# Editing a minibinder against a Polyangium CheW-like protein

A tryptophan on one of the target's helices is the most distinctive residue of this site, which also takes in valine-rich strands and several charged side chains. The target is a CheW-like domain-containing protein from Polyangium, possibly just one domain of it.

Target sequence: MRRGGVLVRVSAAKGGRFVLVPAEVVRSVFVLPAITPVEGLRAPAAGVALANGEVVTVLCLDEEGLSPSSQNEHTTAVVCDLGGEPVAIVGRAIEASGLFEEARAGVVRAGEAEAEILDVPALRREAEEAIWTARTAVLRSPQVTS

Starting binder, a helical protein of 83 residues: MKKLSDKEMIEVLIELFKDNKNRKKIAENVKKEYKEGKKEKVAKSLKKLIAVSDKKEAKEILKLFKNSENEEIRKVIKYFEEN

In silico complex, binder last:
Amino acid sequence: MRRGGVLVRVSAAKGGRFVLVPAEVVRSVFVLPAITPVEGLRAPAAGVALANGEVVTVLCLDEEGLSPSSQNEHTTAVVCDLGGEPVAIVGRAIEASGLFEEARAGVVRAGEAEAEILDVPALRREAEEAIWTARTAVLRSPQVTS
Amino acid sequence: MKKLSDKEMIEVLIELFKDNKNRKKIAENVKKEYKEGKKEKVAKSLKKLIAVSDKKEAKEILKLFKNSENEEIRKVIKYFEEN
């Protein structure tokens, strides 16, 4: 049985770790002109971007985190549609798209490696929660005298 | 003390980011969503803009929209003020 999607490498090593973004949630592979980072967010939430006239949360699966160059250099992302609220997934590289043989429930074969099928709705919920909590220190700051 | 309409608040928002190209584009997209009548989307995009703003900018946005006509925006403001 095969599963469709976009294969994303999350590690720096080319033979390293992969995940599959399932085709059911993929809207497009899109080049983001810039990603605006969010200070104080924990992975996978990384920033915000404009994707085809929409403000999207960027989820970074790169084990090393979002590159500083992404603020002013193009980044290829997998834009996902989750019931009308899109998210953009970036990693170290977008390796391939197509059909991949299931090795077991929730896992596909990617050549000699395995890739976990990504639960994109769960990651978006996690990122949304992180955005809501990231501003606590900023918002708690009292009026500074002098 | 002048009360502002949501349209006027959004224009102030865009001016706040006049010197930041990426954040200004996001603010202009909030204006587009407002014109389209998409109240929930306006609030969600504003939340994301707050998230990418520095401390001073974030506080200005919270103050600006505190009494917004849009209930979804007021929920976002209240959450950030309480947490």
């Amino acid at each position: 049985m095969r599963r469709g999607g976009v294969l994303v490498r999350v590690s720096a090593a080319k033979g390293g770790r992969f995940v599959l973004v399932p085709a059911e949630v993929v809207r497009s592979v899109f080049v983001l002109p810039a990603i605006t980072p969010v200070e104080g967010l924990r992975a996978p939430a990384a920033g915000v971007a404009l994707a085809n006239g929409e403000v999207v949360t960027v989820l970074c699966l790169d084990e090393e985190g979002l590159s500083p160059s992404s603020q002013n250099e193009h980044t290829t992302a997998v834009v996902c549609d989750l019931g009308g609220e899109p998210v953009a997934i970036v990693g170290r590289a977008i390796e391939a798209s197509g059909l991949f043989e299931e090795a077991r429930a929730g896992v596909v074969r990617a050549g000699e490696a395995e890739a976990e099928i990504l639960d994109v709705p769960a990651l978006r919920r996690e990122a949304e929660e992180a955005i809501w909590t990231a501003r606590t220190a900023v918002l708690r700051s009292p009026q500074v005298t002098s | 003390m002048k009360k502002l309409s949501d349209k006027e608040m959004i224009e102030v928002l865009i001016e706040l980011f006049k010197d930041n190209k990426n954040r200004k584009k996001i603010a202009e997209n909030v204006k587009k969503e407002y014109k389209e009548g998409k109240k929930e989307k306006v609030a969600k995009s504003l939340k994301k803009l707050i998230a990418v703003s520095d401390k001073k900018e974030a506080k200005e946005i919270l103050k600006l929209f505190k009494n917004s006509e849009n209930e979804e925006i007021r929920k976002v403001i209240k959450y950030f003020e309480e947490n």

Every structure and binding effect described here was computed, not measured. Each variant carried two edits to the binder, made on the best design so far and compared with it.

## 1. Binder positions 55 and 80

With lysine 55 to isoleucine and phenylalanine 80 to tyrosine, the binder likely ranked alongside the starting design. In helix 4, Ile55 lay against target Val138 as the lysine had. In helix 5, Tyr80 kept the phenylalanine's contacts with target Trp132 and Leu139 but lost Arg135. Neither edit was kept.

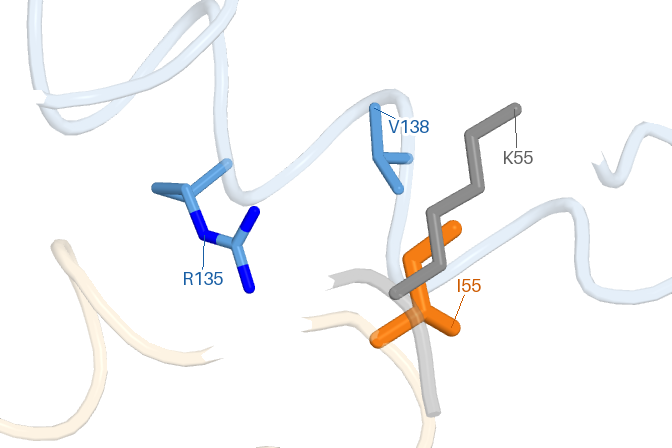
Lysine 55 to isoleucine near target Arg135 and Val138, with the old side chain gray, the new one orange and target residues blue. The close-ups each come from a single predicted structure, whose polar contacts are dashed; a bond that most other predictions lack is treated as absent in the text.

## 2. Binder positions 26 and 62

Once isoleucine 26 to leucine and leucine 62 to isoleucine were made, the binder was predicted to bind far more loosely. Ile26, in helix 2, had rested against target Val55, while Leu62, in helix 4, had only grazed target Leu139. The variant had no reliable placement on the target and was dropped. Both edits preserved size and hydrophobicity, so side-chain shape may have mattered.

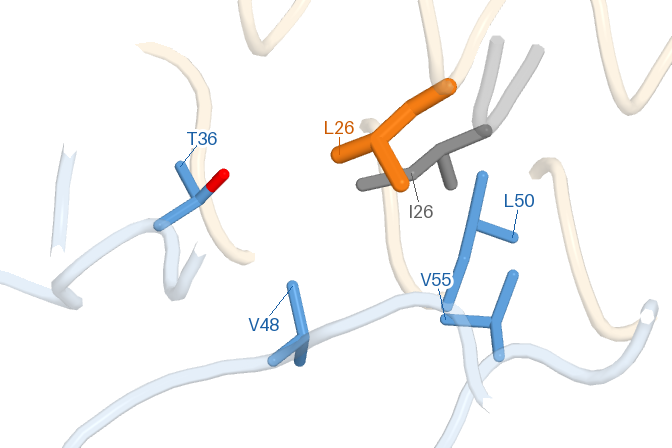
Isoleucine 26 to leucine, with target Thr36, Val48, Leu50 and Val55.

## 3. Binder positions 48 and 79

For lysine 48 to serine and tyrosine 79 to arginine, predicted binding was about unchanged. Lys48, in helix 3, had lain across target Val48 and Val55 and hydrogen-bonded to the latter's backbone; the short serine only brushed them. Arg79, in helix 5, kept the tyrosine's contact with target Trp132. Binder Lys47 gained a salt bridge to target Glu128, while binder Ile26 lost target Val55. Gains and losses may have cancelled, and the starting design stayed.

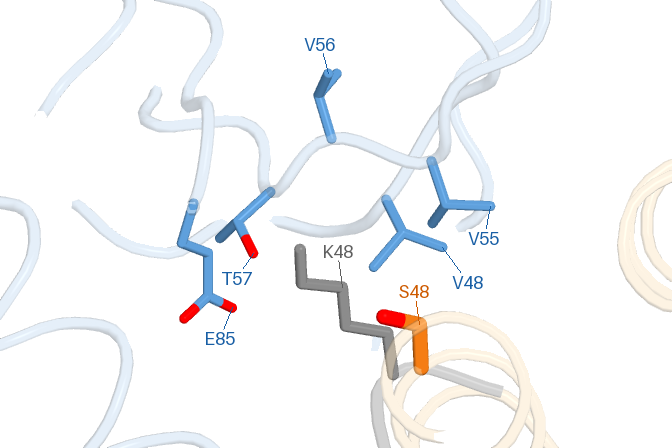
Lysine 48 to serine, with target Val48, Val55 and Glu85.

## 4. Binder positions 48 and 59

Following lysine 48 to valine and lysine 59 to proline, computed affinity fell steeply. No dependable complex emerged, and the edits were discarded. Valine could not offer lysine's side-chain hydrogen bond, but losing that bond had been tolerated with serine. Binder Lys59 had no lasting target contact, though a proline there could have distorted helix 4.

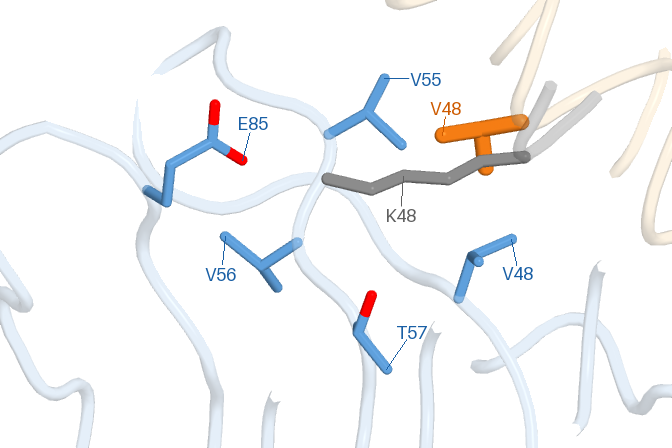
Lysine 48 to valine, with target Val48, Val55 and Glu85.

## 5. Binder positions 45 and 67

With serine 45 to lysine and asparagine 67 to glycine, the binder likely ranked far below the best design so far. Its position on the target became uncertain, and it was set aside. Ser45, in helix 3, had sat against target Val55, where a long, charged lysine may not have fitted. Binder Asn67 lay in a loop without steady target contact, but an effect on the fold could not be excluded.

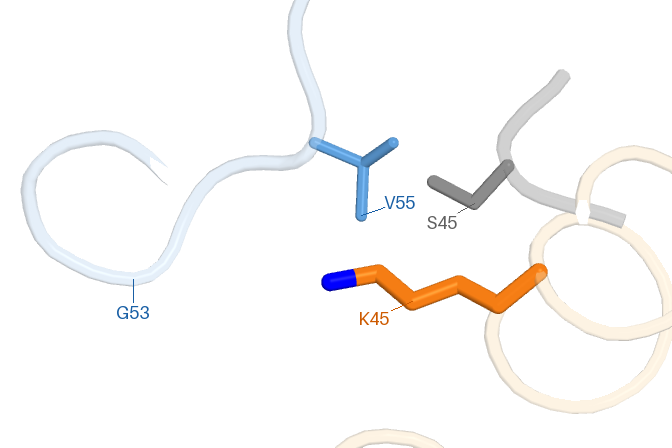
Serine 45 to lysine, with target Gly53 and Val55.

## 6. Binder positions 26 and 62

Once isoleucine 26 to leucine was paired with leucine 62 to valine, modelled binding was far looser, with no trustworthy binding mode. The shared Leu26 cast suspicion on the contact with target Val55. However, both this variant and variant 2 also put a beta-branched residue, less suited to a helix, at position 62. Neither edit was retained.

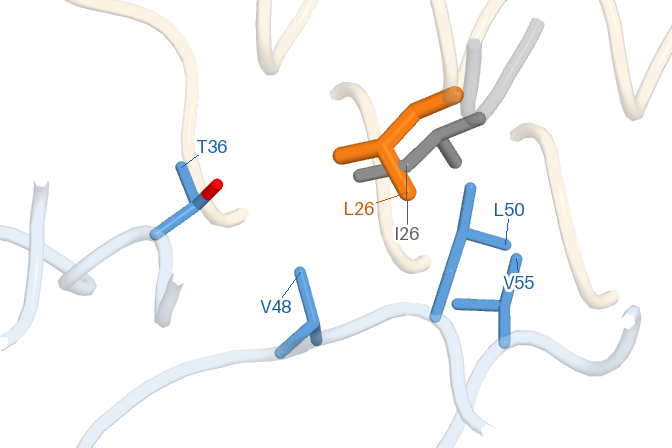
Isoleucine 26 to leucine beside target Val48, Leu50 and Val55.

## 7. Binder positions 29 and 32

For asparagine 29 to leucine and lysine 32 to arginine, both in helix 2, the prediction was weaker binding. Asn29 had touched target Leu50 and Val55 and hydrogen-bonded to the backbone of target Gly53, which Lys32 just reached. Leucine was greasier but unable to make that bond. With no clear arrangement of the complex, the cause remained open, and the variant was dropped.

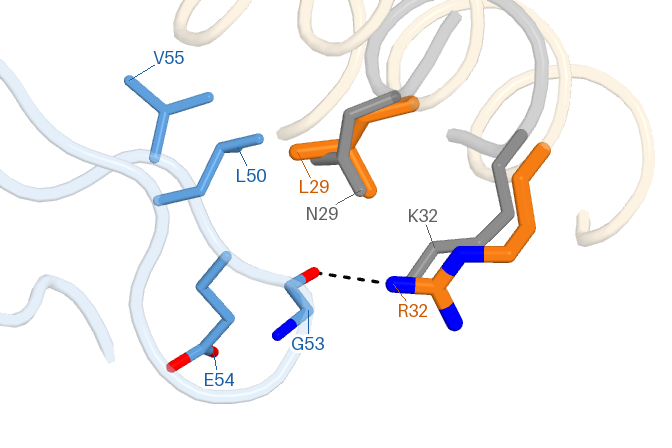
Asparagine 29 to leucine and lysine 32 to arginine, with target Leu50, Gly53, Glu54 and Val55.

## 8. Binder positions 48 and 81

After lysine 48 to glutamate and glutamate 81 to threonine, predicted affinity decreased greatly. The binder found no settled placement and was not kept. Glu81, in helix 5, had made no stable target contact. The charge reversal at 48 was the likelier cause, since it would have put an acid beside the target's valines and near its Glu85.

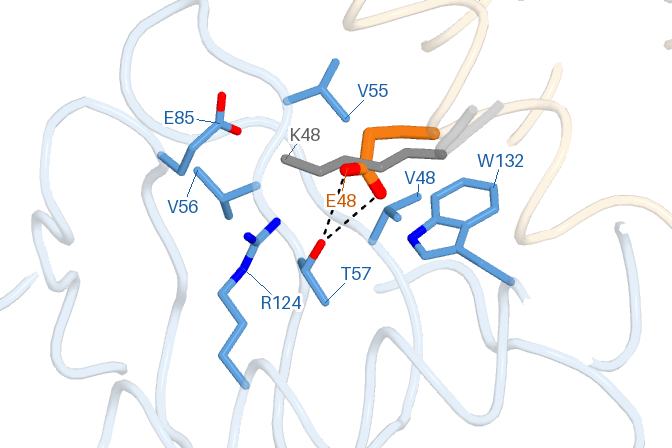
Lysine 48 to glutamate, with target Val48, Val55, Glu85 and Arg124.

## 9. Binder positions 26 and 80

With isoleucine 26 to methionine and phenylalanine 80 to tyrosine, the binder likely ranked below the best design so far. It could not be placed reliably and was discarded. Tyr80 had been tolerated in variant 1, which pointed toward Met26: a flexible, unbranched chain may have fitted target Val55 less well than isoleucine.

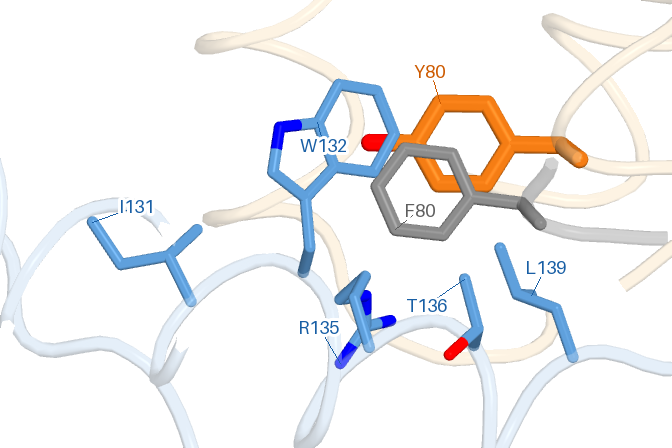
Phenylalanine 80 to tyrosine, with target Trp132, Arg135 and Leu139.

## 10. Binder positions 26 and 81

Once isoleucine 26 to methionine was combined with glutamate 81 to isoleucine, the binder was expected to bind more loosely. Again its placement was uncertain, and the starting design remained. Because Glu81 had no steady partner on the target, this strengthened the inference that methionine suited position 26 poorly.

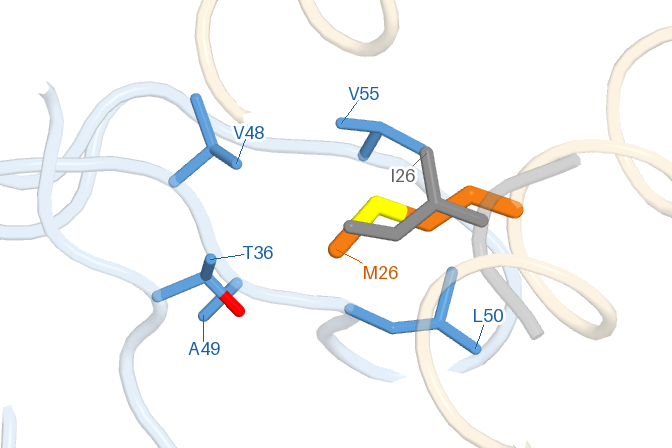
Isoleucine 26 to methionine, with target Thr36, Val48, Leu50 and Val55.

## 11. Binder positions 26 and 44

For isoleucine 26 to valine and lysine 44 to glutamine, computed binding was far weaker, without a credible complex. Valine shortened the side chain facing target Val55. Glutamine removed the charge that Lys44, in helix 3, had used for a salt bridge to target Glu85. Either loss could have been responsible, and neither edit went forward.

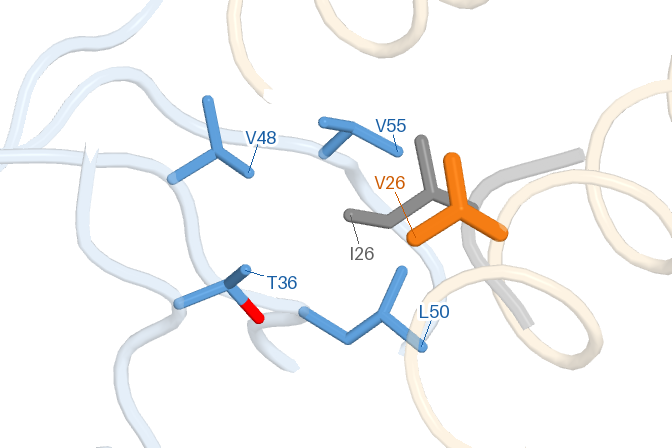
Isoleucine 26 to valine, with target Thr36, Val48, Leu50 and Val55.

## 12. Binder positions 22 and 47

Following asparagine 22 to methionine and lysine 47 to threonine, modelled affinity decreased. Asn22, in helix 2, had lightly touched target Ala34, Thr36 and Gln71. Lys47, in helix 3, had laid its long chain against target Trp132, which threonine might have been too short to reach. The variant gave no dependable structure to check this against and was dropped.

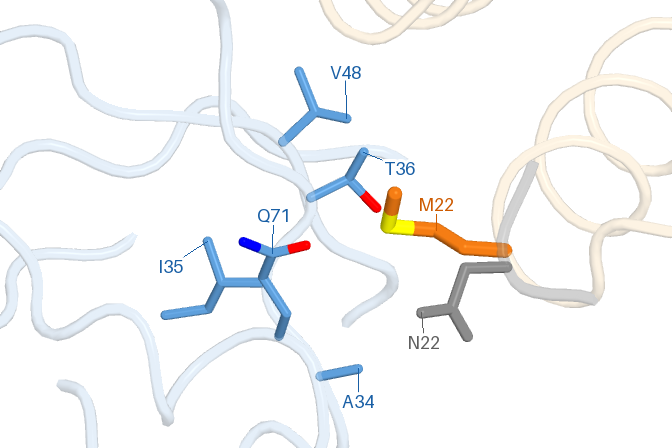
Asparagine 22 to methionine, laid onto the earlier design's pose, with target Ala34, Thr36 and Gln71.

## 13. Binder positions 51 and 55

With alanine 51 to tryptophan and lysine 55 to asparagine, the binder likely ranked far above the best design so far. Ala51, in helix 3, had scarcely reached target Val38, Ile131 and Arg135. Trp51 pressed against target Glu128, Ile131 and Trp132, and its backbone hydrogen-bonded to Arg135. The broad indole ring appeared to fill space that alanine had left empty.

Asn55 kept the contact with target Val138 and added a hydrogen bond to Arg135, while removing a positive charge near that arginine. Binder Phe80 lost its contact with Arg135. The edits' shares of the gain could not be separated, and both were carried forward.

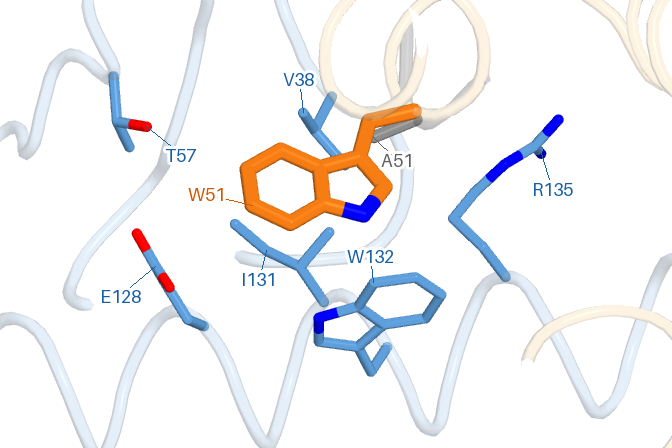
Alanine 51 to tryptophan, with target Val38, Glu128, Ile131, Trp132 and Arg135.

## 14. Binder positions 29 and 83

Once asparagine 29 to threonine and asparagine 83 to glutamine were made, the binder was predicted to bind much as before. Thr29 kept target Leu50 and Val55 but lost the hydrogen bond to Gly53, suggesting that this bond was dispensable here. At the binder's C-terminus, a backbone hydrogen bond moved from target Thr136 to Arg140. Variant 13 remained the best design so far.

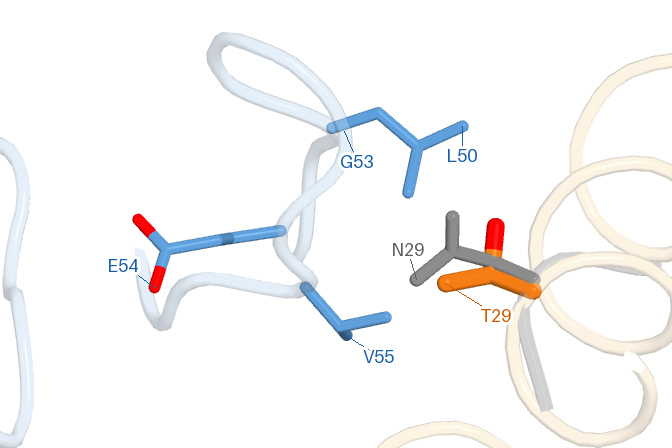
Asparagine 29 to threonine, with target Leu50, Gly53 and Val55.

## 15. Binder positions 48 and 51

For lysine 48 to isoleucine and tryptophan 51 to isoleucine, the prediction was far looser binding, and no reliable complex formed. Lys48 had by now added a salt bridge to target Glu85 to its valine contacts. Isoleucine could replace neither that charge nor, at 51, the ring spread across target Ile131 and Trp132. Either edit might have done the damage, and both were discarded.

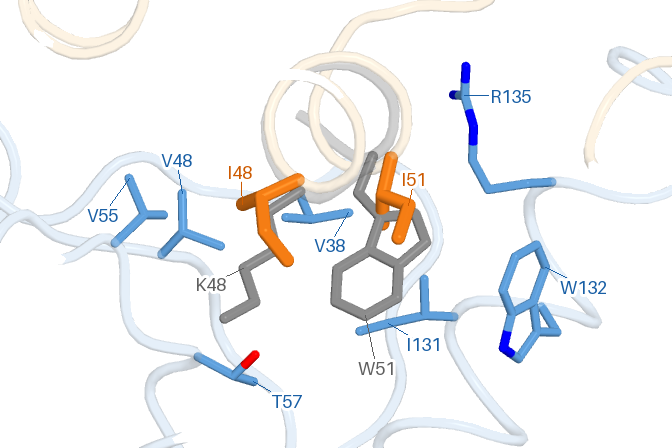
Tryptophan 51 to isoleucine and lysine 48 to isoleucine, with target Val48, Val55, Ile131, Trp132 and Arg135.

## 16. Binder positions 32 and 79

After lysine 32 to leucine and tyrosine 79 to methionine, computed affinity was roughly maintained. Leu32 gave up the hydrogen bond that Lys32 now made to the backbone of target Gly53, and binder Lys41 lost its salt bridge to target Glu54. Met79 still touched target Trp132, so that contact did not seem to require an aromatic ring. The edits were not kept.

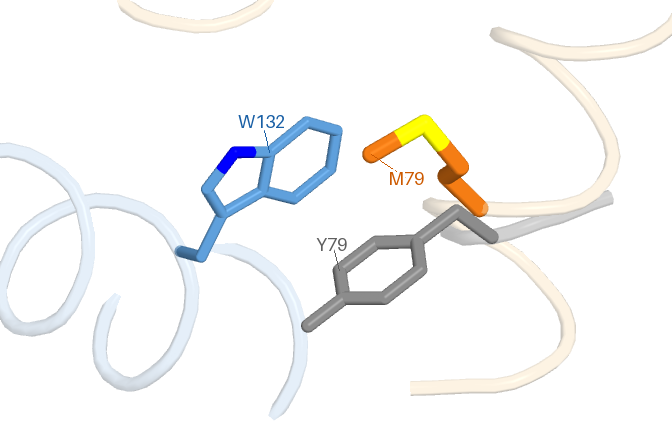
Tyrosine 79 to methionine beside target Trp132.

## 17. Binder positions 23 and 79

With arginine 23 to isoleucine and tyrosine 79 to aspartate, the binder likely ranked level with the best design so far. In helix 2, Ile23 settled against target Thr36, which the arginine had only skimmed. Asp79 stayed on target Trp132 and added a backbone hydrogen bond to Arg140. Binder Trp51 gained target Thr57, but binder Val52 lost target Val38, and binder Asn83 lost its bond to target Thr136. These exchanges apparently balanced, and variant 13 stood.

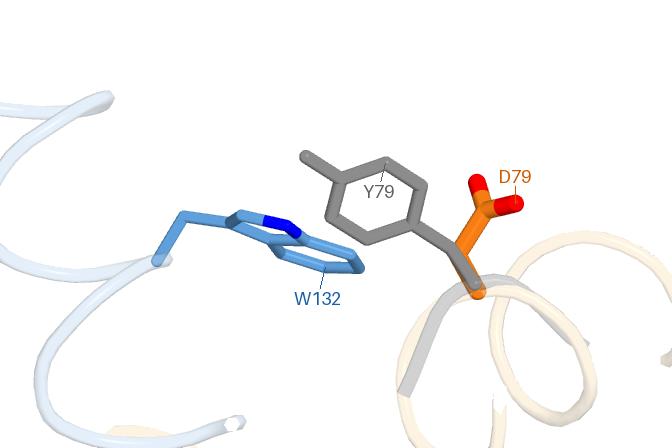
Tyrosine 79 to aspartate beside target Trp132.

## 18. Binder positions 53 and 79

Once serine 53 to alanine and tyrosine 79 to arginine were made, the binder was predicted to bind more tightly. Ala53, in the loop after helix 3, kept the serine's backbone hydrogen bond to target Arg135, which needed no hydroxyl. Arg79 stayed against target Trp132 and formed a salt bridge with Glu129. The backbones of binder Arg79 and Phe80 also gained hydrogen bonds to target Arg140.

The salt bridge was a plausible source of the gain: it had been absent with methionine, with aspartate and with arginine in variant 3, none of which had improved the prediction. Ala53 could also have contributed, and both edits were kept.

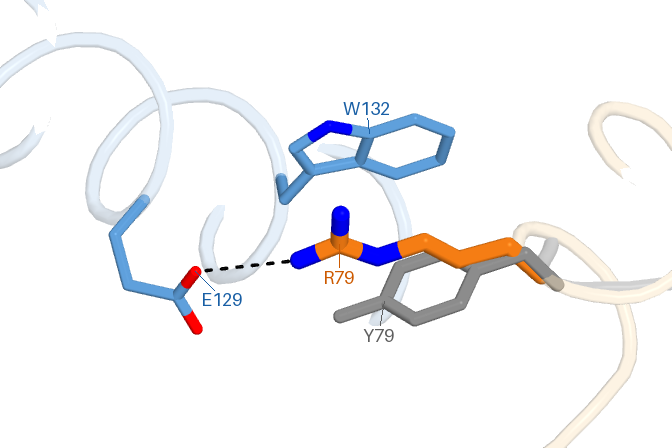
Tyrosine 79 to arginine, with target Glu129 and Trp132.

## The final design

Variant 18 was the best overall, with a confidently modelled interface and far stronger predicted binding than the start. It carried alanine 51 to tryptophan, serine 53 to alanine, lysine 55 to asparagine and tyrosine 79 to arginine.

Final binder: MKKLSDKEMIEVLIELFKDNKNRKKIAENVKKEYKEGKKEKVAKSLKKLIWVADNKEAKEILKLFKNSENEEIRKVIKRFEEN

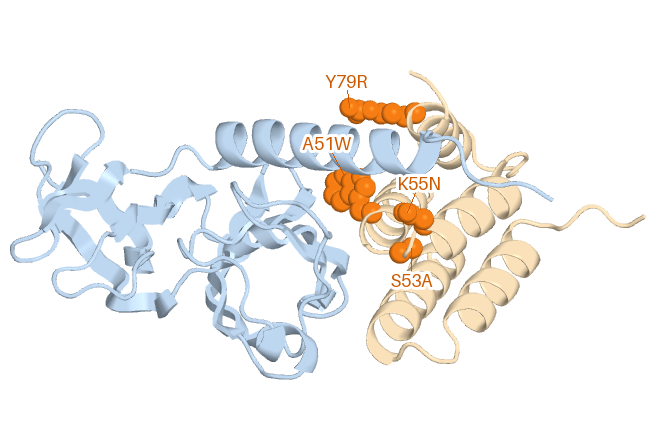
The final complex, with the target pale blue, the binder pale orange and side chains that differ from the start as orange spheres.

## What this target wanted from a binder

Along the target helix bearing Trp132, the predictions favored a large aromatic residue at binder position 51, with Lys47 and Phe80 also covering that tryptophan. They favored hydrogen-bond partners for target Arg135, supplied by Asn55 and the binder backbone at 50, 51 and 53. Position 79 accepted varied side chains, with arginine reaching target Glu129 in the best design.

Around target Val48 and Val55, the predictions favored keeping the original fit: isoleucine at binder position 26, a small residue at 45, and lysines at 44 and 48 near target Glu85. The hydrogen bonds to target Gly53 appeared more expendable.

The edits to avoid were leucine, methionine or valine at 26, lysine at 45, valine, isoleucine or glutamate at 48, isoleucine at 51, and proline within helix 4. Each appeared only in variants predicted to bind more weakly, though always with a second edit, so these cautions remained inferences.